Nanobody substitutions against the flagellar export chaperone FliS

The target is Clostridium FliS: MYNANAHNIYKNNSINCASREQLLLMLVDGAVKFAKRGKLGIEENNIKMAHESLVRVQDIFSELMATLDRNAGEWTNDLFELYRFINETAAQANLKKDITKANELIDLVSGIRDMWYEAYAISKKQAL

The starting nanobody, numbered sequentially rather than by an antibody scheme: QVQLQESGGGLVQAGGSLRLSCAASGTISNFLLMGWYRQAPGKEREFVATIIRGVITRYADSVKGRFTISRDNAKNTVYLQMNSLKPEDTAVYYCAVTIPNARSLSRGIDYWGQGTQVTVSS

The predicted pose of the binder on its target:
Amino acid sequence: MYNANAHNIYKNNSINCASREQLLLMLVDGAVKFAKRGKLGIEENNIKMAHESLVRVQDIFSELMATLDRNAGEWTNDLFELYRFINETAAQANLKKDITKANELIDLVSGIRDMWYEAYAISKKQAL
Amino acid sequence: QVQLQESGGGLVQAGGSLRLSCAASGTISNFLLMGWYRQAPGKEREFVATIIRGVITRYADSVKGRFTISRDNAKNTVYLQMNSLKPEDTAVYYCAVTIPNARSLSRGIDYWGQGTQVTVSS
Repeated sequence: MYNANAHNIYKNNSINCASREQLLLMLVDGAVKFAKRGKLGIEENNIKMAHESLVRVQDIFSELMATLDRNAGEWTNDLFELYRFINETAAQANLKKDITKANELIDLVSGIRDMWYEAYAISKKQAL
Repeated sequence: QVQLQESGGGLVQAGGSLRLSCAASGTISNFLLMGWYRQAPGKEREFVATIIRGVITRYADSVKGRFTISRDNAKNTVYLQMNSLKPEDTAVYYCAVTIPNARSLSRGIDYWGQGTQVTVSS
């Protein structure tokens, strides 16, 4: 079993020394890496690697949905539905070991990462 | 950074149709949340529709089945096709681009257009 603190880092980001933005960026970076690793597992017929990697993507997006403040504005409802769609896409890629679904997943997850990096860059400029 | 220009509003008879356009300029990711809101006289601004990358759409209950949102990524333009218009649809329609706030999953950064008037006569 991996270090429990590493596994729960998202839940612990409320302690006052962690940047929630940096933790979010780490999660979406990880989601891209695991989505690509999941596709590689499918391509190489490495079922264990494909399964473990795609489950990590699902876990990341389940956590993002669970921690999203749905009351912050209408856009959070849109983001929740997008996260749900991504989670379902990862599950289908994994269930069927489907390269086409894995490619769609990578595109979607990469888009989420790029969106959050852009939002972070804008937020950083406005804080000045 | 983001500039939004609405067009396509006007006066139309009940039962008619209009197509609103919103062109976005500036440096914007194709993954940004784009949508339409409206404000009738004496009322608060309300949600109408949103679209993400042409895949995920959401509509207010009052417009479902009558309005269709779409996006042309090449032109960075979002459309609102409004059919079977009712006098209750009379409002100023605003285009919005929302960028979620990276510091918190609880707030986004909103960019608004200047609005376009839609008037539906009985």

All structures and changes in binding described here are computed predictions, unconfirmed by measurement.

Step 1 is I52K+I56W, and its predicted hold on FliS is looser than that of the baseline, the best design so far. In the binder's CDR2, Ile52 rests against target Asp78 and Leu82, and Ile56 against Leu82 and Phe85. The variant cannot be placed reliably. This largely nonpolar patch may resist the charge, the bulk or both.

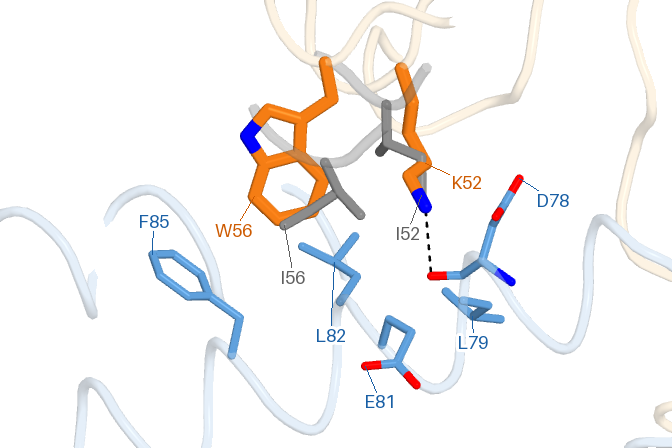
I52K+I56W by target Asp78, Leu82 and Phe85, with old side chains gray, new ones orange and target residues blue. Only one of the repeated predictions is pictured each time, with dashes for its possible hydrogen bonds; a bond that most other predictions lack is treated as absent in the text.

Step 2, I109H, gives modelled binding indistinguishable from the baseline's. In CDR3, isoleucine grazes target Ile122 and Gln126, and histidine merely grazes Ser123 and Gln126. Binder Arg103 picks up target Ser123 and Ala127 to no evident benefit, so Ile109 stays.

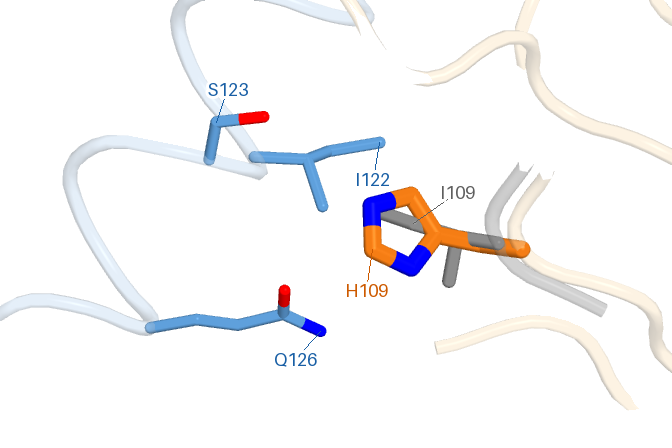
I109H beside target Ile122, Ser123 and Gln126.

Step 3, I28N+I99V, is expected to leave binding about unchanged. Either residue at CDR1 position 28 only brushes target Glu118. In CDR3, the shorter Val99 loses isoleucine's contact with target Ala119 and Ile122, apparently at little cost. Neither substitution is kept.

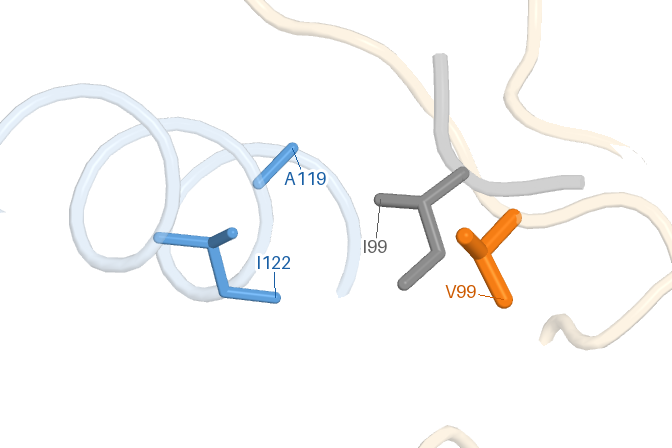
I99V beside target Ala119 and Ile122.

Step 4, S29L+P100I, has a looser predicted hold and is dropped. Binder Ser29 only skims target Glu118, whereas Pro100 nestles against target Trp75, Met115 and Trp116. Losing proline's rigid ring may unsettle CDR3, but the variant has no dependable pose and Leu29 could also contribute.

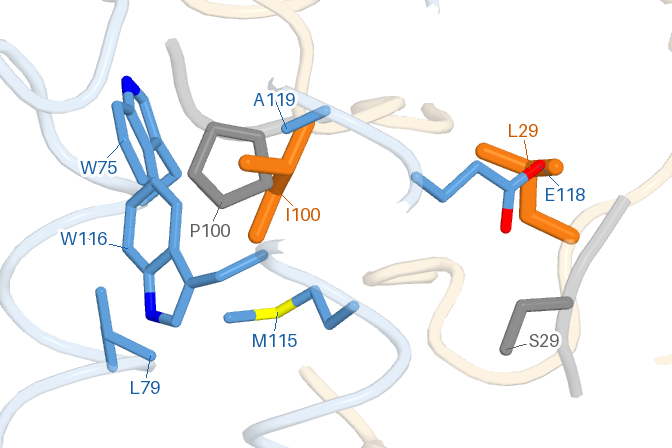
S29L+P100I with target Trp75, Met115, Trp116 and Glu118.

Step 5, R58I+A102D, is computed to be inferior in binding and is discarded. Binder Arg58 forms salt bridges with target Glu74 and Asp78, which isoleucine cannot make. Binder Ala102 fits against target Glu21, Trp116, Ala119 and Tyr120, where aspartate would bring charge near nonpolar groups and another acid. Either could hurt, though no reliable pose shows how.

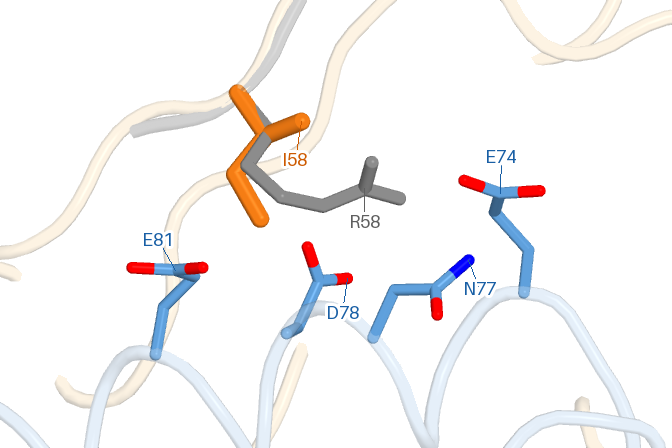
R58I, with the variant laid onto the earlier pose, near target Glu74, Asn77 and Asp78.

Step 6, T98V+I109L, is predicted to make little difference to binding. Val98 lies against target Trp75 as the similarly shaped threonine does, and Leu109 remains at the fringe of target Ile122 and Gln126. Binder Arg103 gains target Ser123 while binder Ile99 loses Ile122. The baseline stands.

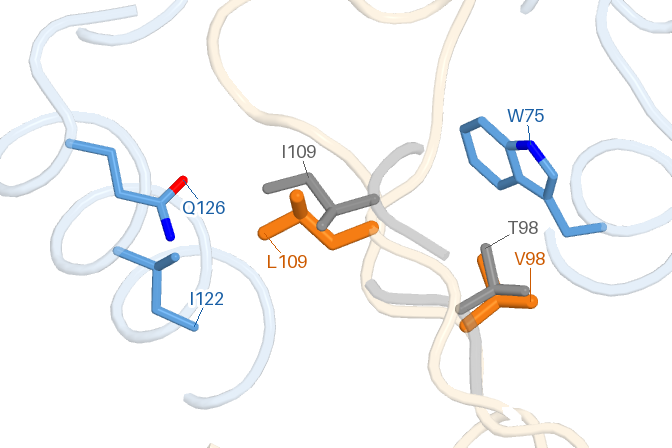
T98V+I109L with target Trp75, Ile122 and Gln126.

Step 7, F31W, has a firmer predicted hold and becomes the baseline. Neither aromatic side chain at this CDR1 position touches the target consistently, so the contacts do not explain the gain.

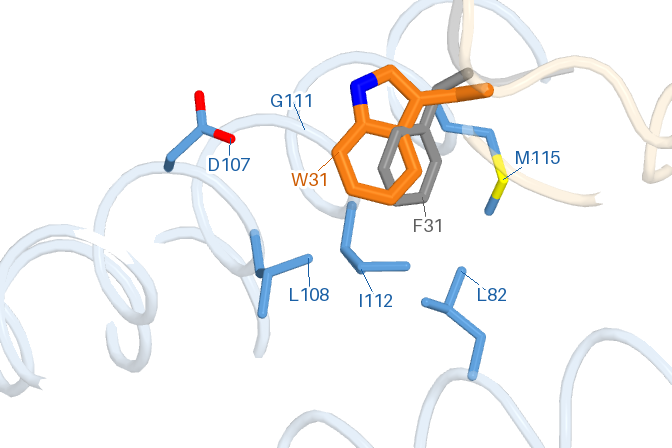
F31W near target Leu82, Leu108, Gly111 and Met115.

Step 8, R103L+G108A, shows superior modelled binding, and both substitutions carry forward. Arg103 lies against target Glu21 alone, while Leu103 also reaches Tyr120, Ser123 and Lys124. Ala108 settles against target Trp75, which glycine hardly meets. Hydrogen bonds involving backbone also appear between binder Asn30 and target Gly111, and binder Ala102 and target Ser123. Fuller nonpolar packing by CDR3 is a plausible cause, though each substitution's share is unknown.

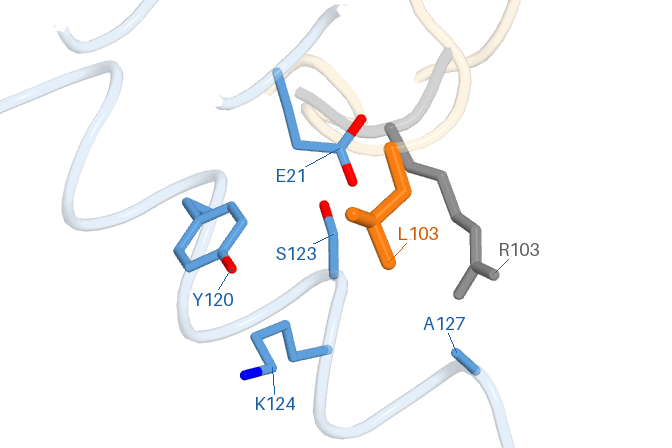
R103L among target Glu21, Tyr120, Ser123 and Lys124.

Step 9, L33H+I109S, is expected to leave binding much as it is. His33 retains leucine's contact with target Asp78, hydrogen-bonds to it and reaches Trp75. Ser109 trades packing against target Gln126 for a hydrogen bond. The new bonds may only repay the cost of shedding water, and contacts elsewhere both come and go. Neither substitution is adopted.

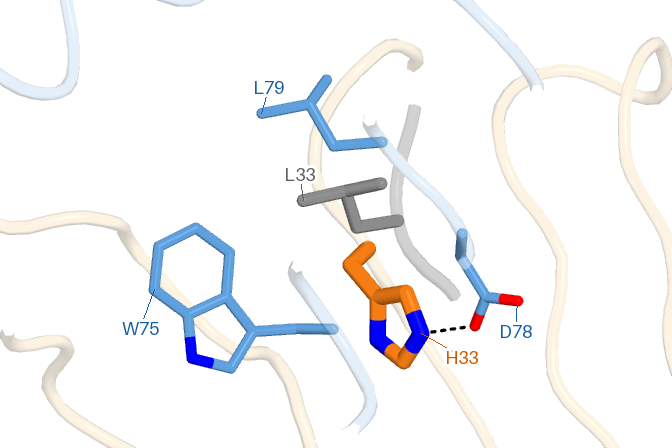
L33H beside target Trp75, Asp78 and Leu79.

Step 10, G54D+I99V, has a firmer computed hold and becomes the baseline. Binder position 54 makes no lasting target contact either way, and Val99 meets target Ala119 and Ile122 just as isoleucine does. Elsewhere, binder Trp31 gains target Leu82, Leu108 and Gly111, while binder Asn30, Thr50 and Ile56 give up contacts. The gain may come from CDR1 reseating, but cannot be assigned to either substitution.

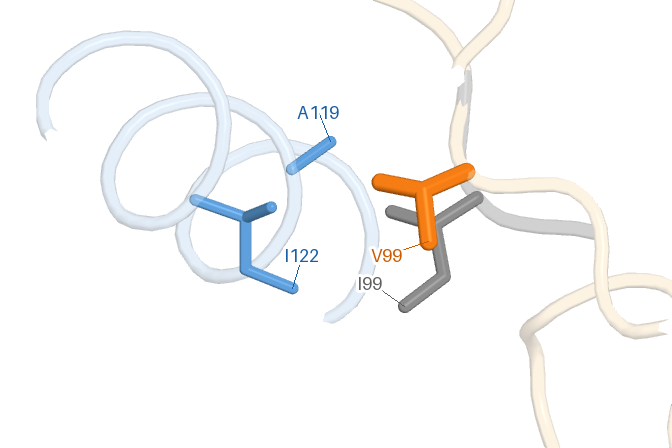
I99V with target Ala119 and Ile122.

Step 11, L103V+I109P, is far inferior in predicted binding and is rejected. The shorter Val103 keeps target Glu21 but loses Tyr120, Ser123 and Lys124, and Pro109 loses target Gln126. Binder Ala102 also parts from target Tyr120. Lost reach, a loop distorted by proline, or both could account for the drop.

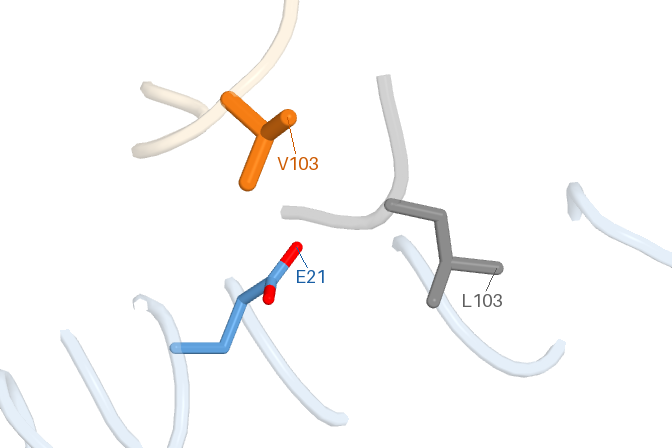
L103V near target Glu21, with the old binder laid onto the new pose.

Step 12, I56Y+P100M, is expected to weaken binding and is set aside. Tyr56 keeps target Glu81 but exchanges Leu82 for a hydrogen bond to Asp78, from which binder Thr50 and Ile52 disengage. Met100 meets the same target residues as proline. Tyrosine may crowd CDR2, or methionine may leave CDR3 too flexible.

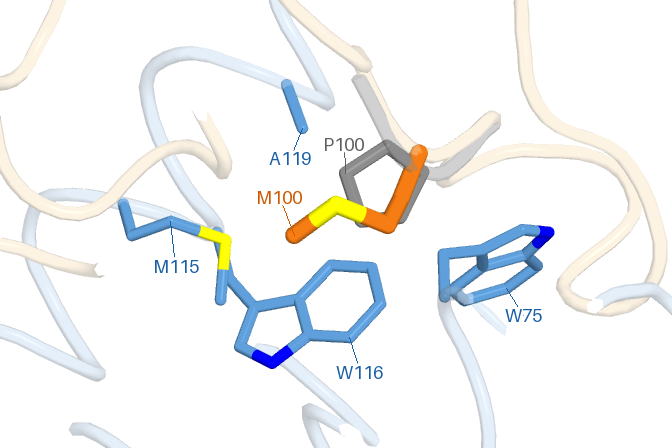
P100M against target Trp75, Met115 and Trp116.

Step 13, I28V+S106D, has a modelled hold neither firmer nor looser than the baseline's. Before and after, binder position 28 only skirts target Glu118, and position 106 target Asp69 and Ala72. Added contacts elsewhere, including a backbone hydrogen bond from binder Ser104 to target Arg20, bring no clear advantage. The baseline is unchanged.

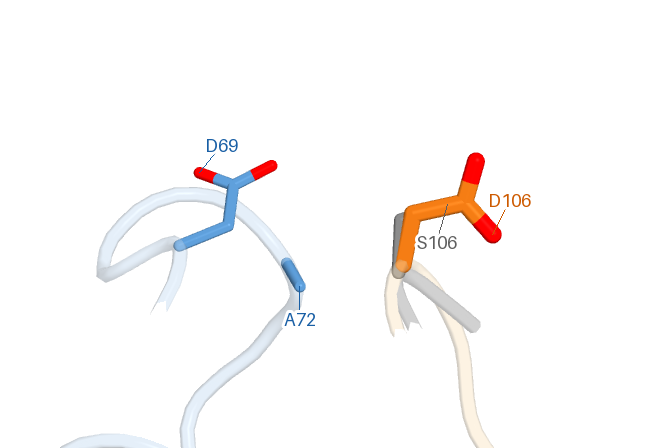
S106D near target Asp69 and Ala72.

Step 14, W31F+S104D, gives superior predicted binding and is kept. The restored Phe31 holds tryptophan's contacts with target Leu82, Leu108, Gly111 and Met115 and adds Ile112. Asp104 loses serine's faint contact with target Arg20. The smaller ring may fit better now that this position sits against the target, unlike in step 7, but the added charge could also matter.

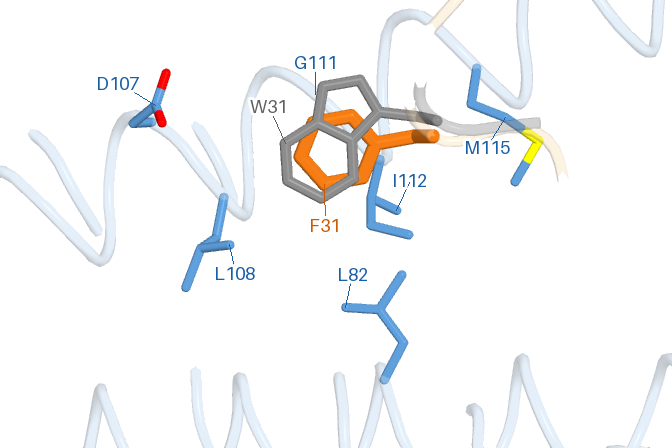
W31F among target Leu82, Leu108, Gly111, Ile112 and Met115.

Step 15, S29K+R53I, is predicted to weaken binding and is not kept. Lys29 preserves the backbone hydrogen bond to target Glu118 but loses Met115. Ile53 gives up a salt bridge with target Asp107 to lie against Leu82 and Leu108, while binder Phe31 loses those same residues and Gly111. This suggests that isoleucine competes with the ring for one patch.

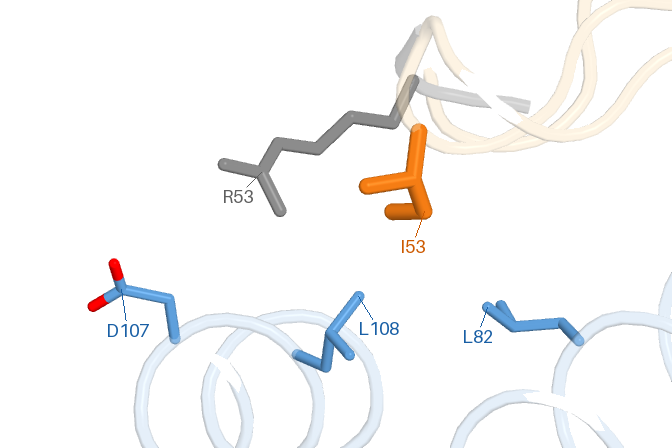
R53I beside target Leu82, Asp107 and Leu108.

Step 16, T27R, leaves the predicted hold about level with the baseline's. Threonine and arginine alike scarcely reach target Glu118 from CDR1, and no salt bridge appears. Thr27 stays.

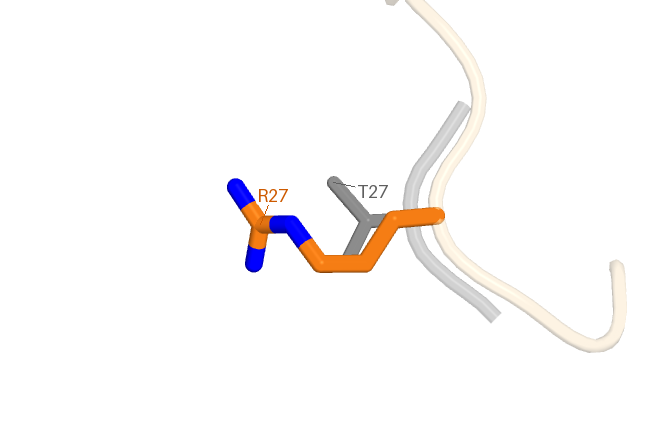
T27R, with no target residue close enough to draw.

The best design is that of step 14, which carries G54D+I99V+R103L+S104D+G108A and is predicted to bind far better than the start, with a confidently modelled interface: QVQLQESGGGLVQAGGSLRLSCAASGTISNFLLMGWYRQAPGKEREFVATIIRDVITRYADSVKGRFTISRDNAKNTVYLQMNSLKPEDTAVYYCAVTVPNALDLSRAIDYWGQGTQVTVSS

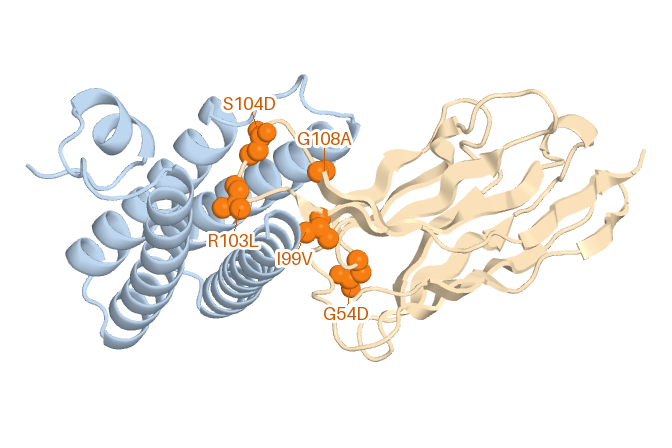
The final complex, with FliS pale blue, the binder pale orange and side chains that differ from the start as orange spheres.

The predictions favor a binder that covers the helical surface of FliS with closely fitting nonpolar side chains. In CDR3, that means Pro100 against target Trp75, Met115 and Trp116, a small Ala102 against Trp116 and Tyr120, Leu103 reaching Tyr120, Ser123 and Lys124, and Ala108 against Trp75. In CDR1, it means an aromatic residue at 31, phenylalanine in the final setting, on the target patch around Leu82, Leu108 and Ile112. In CDR2, the favored designs keep Ile52 and Ile56 on target Leu82 and answer the target's acids, pairing binder Arg53 with Asp107, binder Arg58 with Glu74 and Asp78, and binder Thr50 with Asp78.

The predictions argue against replacing the binder's Pro100 or either of those arginines, shortening Leu103, putting proline at 109, adding charge at 52 or 102, and adding bulk at 29 or 56. Each of these warnings comes from paired substitutions, so none is established singly. The substitutions tried at the binder's peripheral positions 27, 28 and 106, and those other than proline at 109, offer little predicted gain.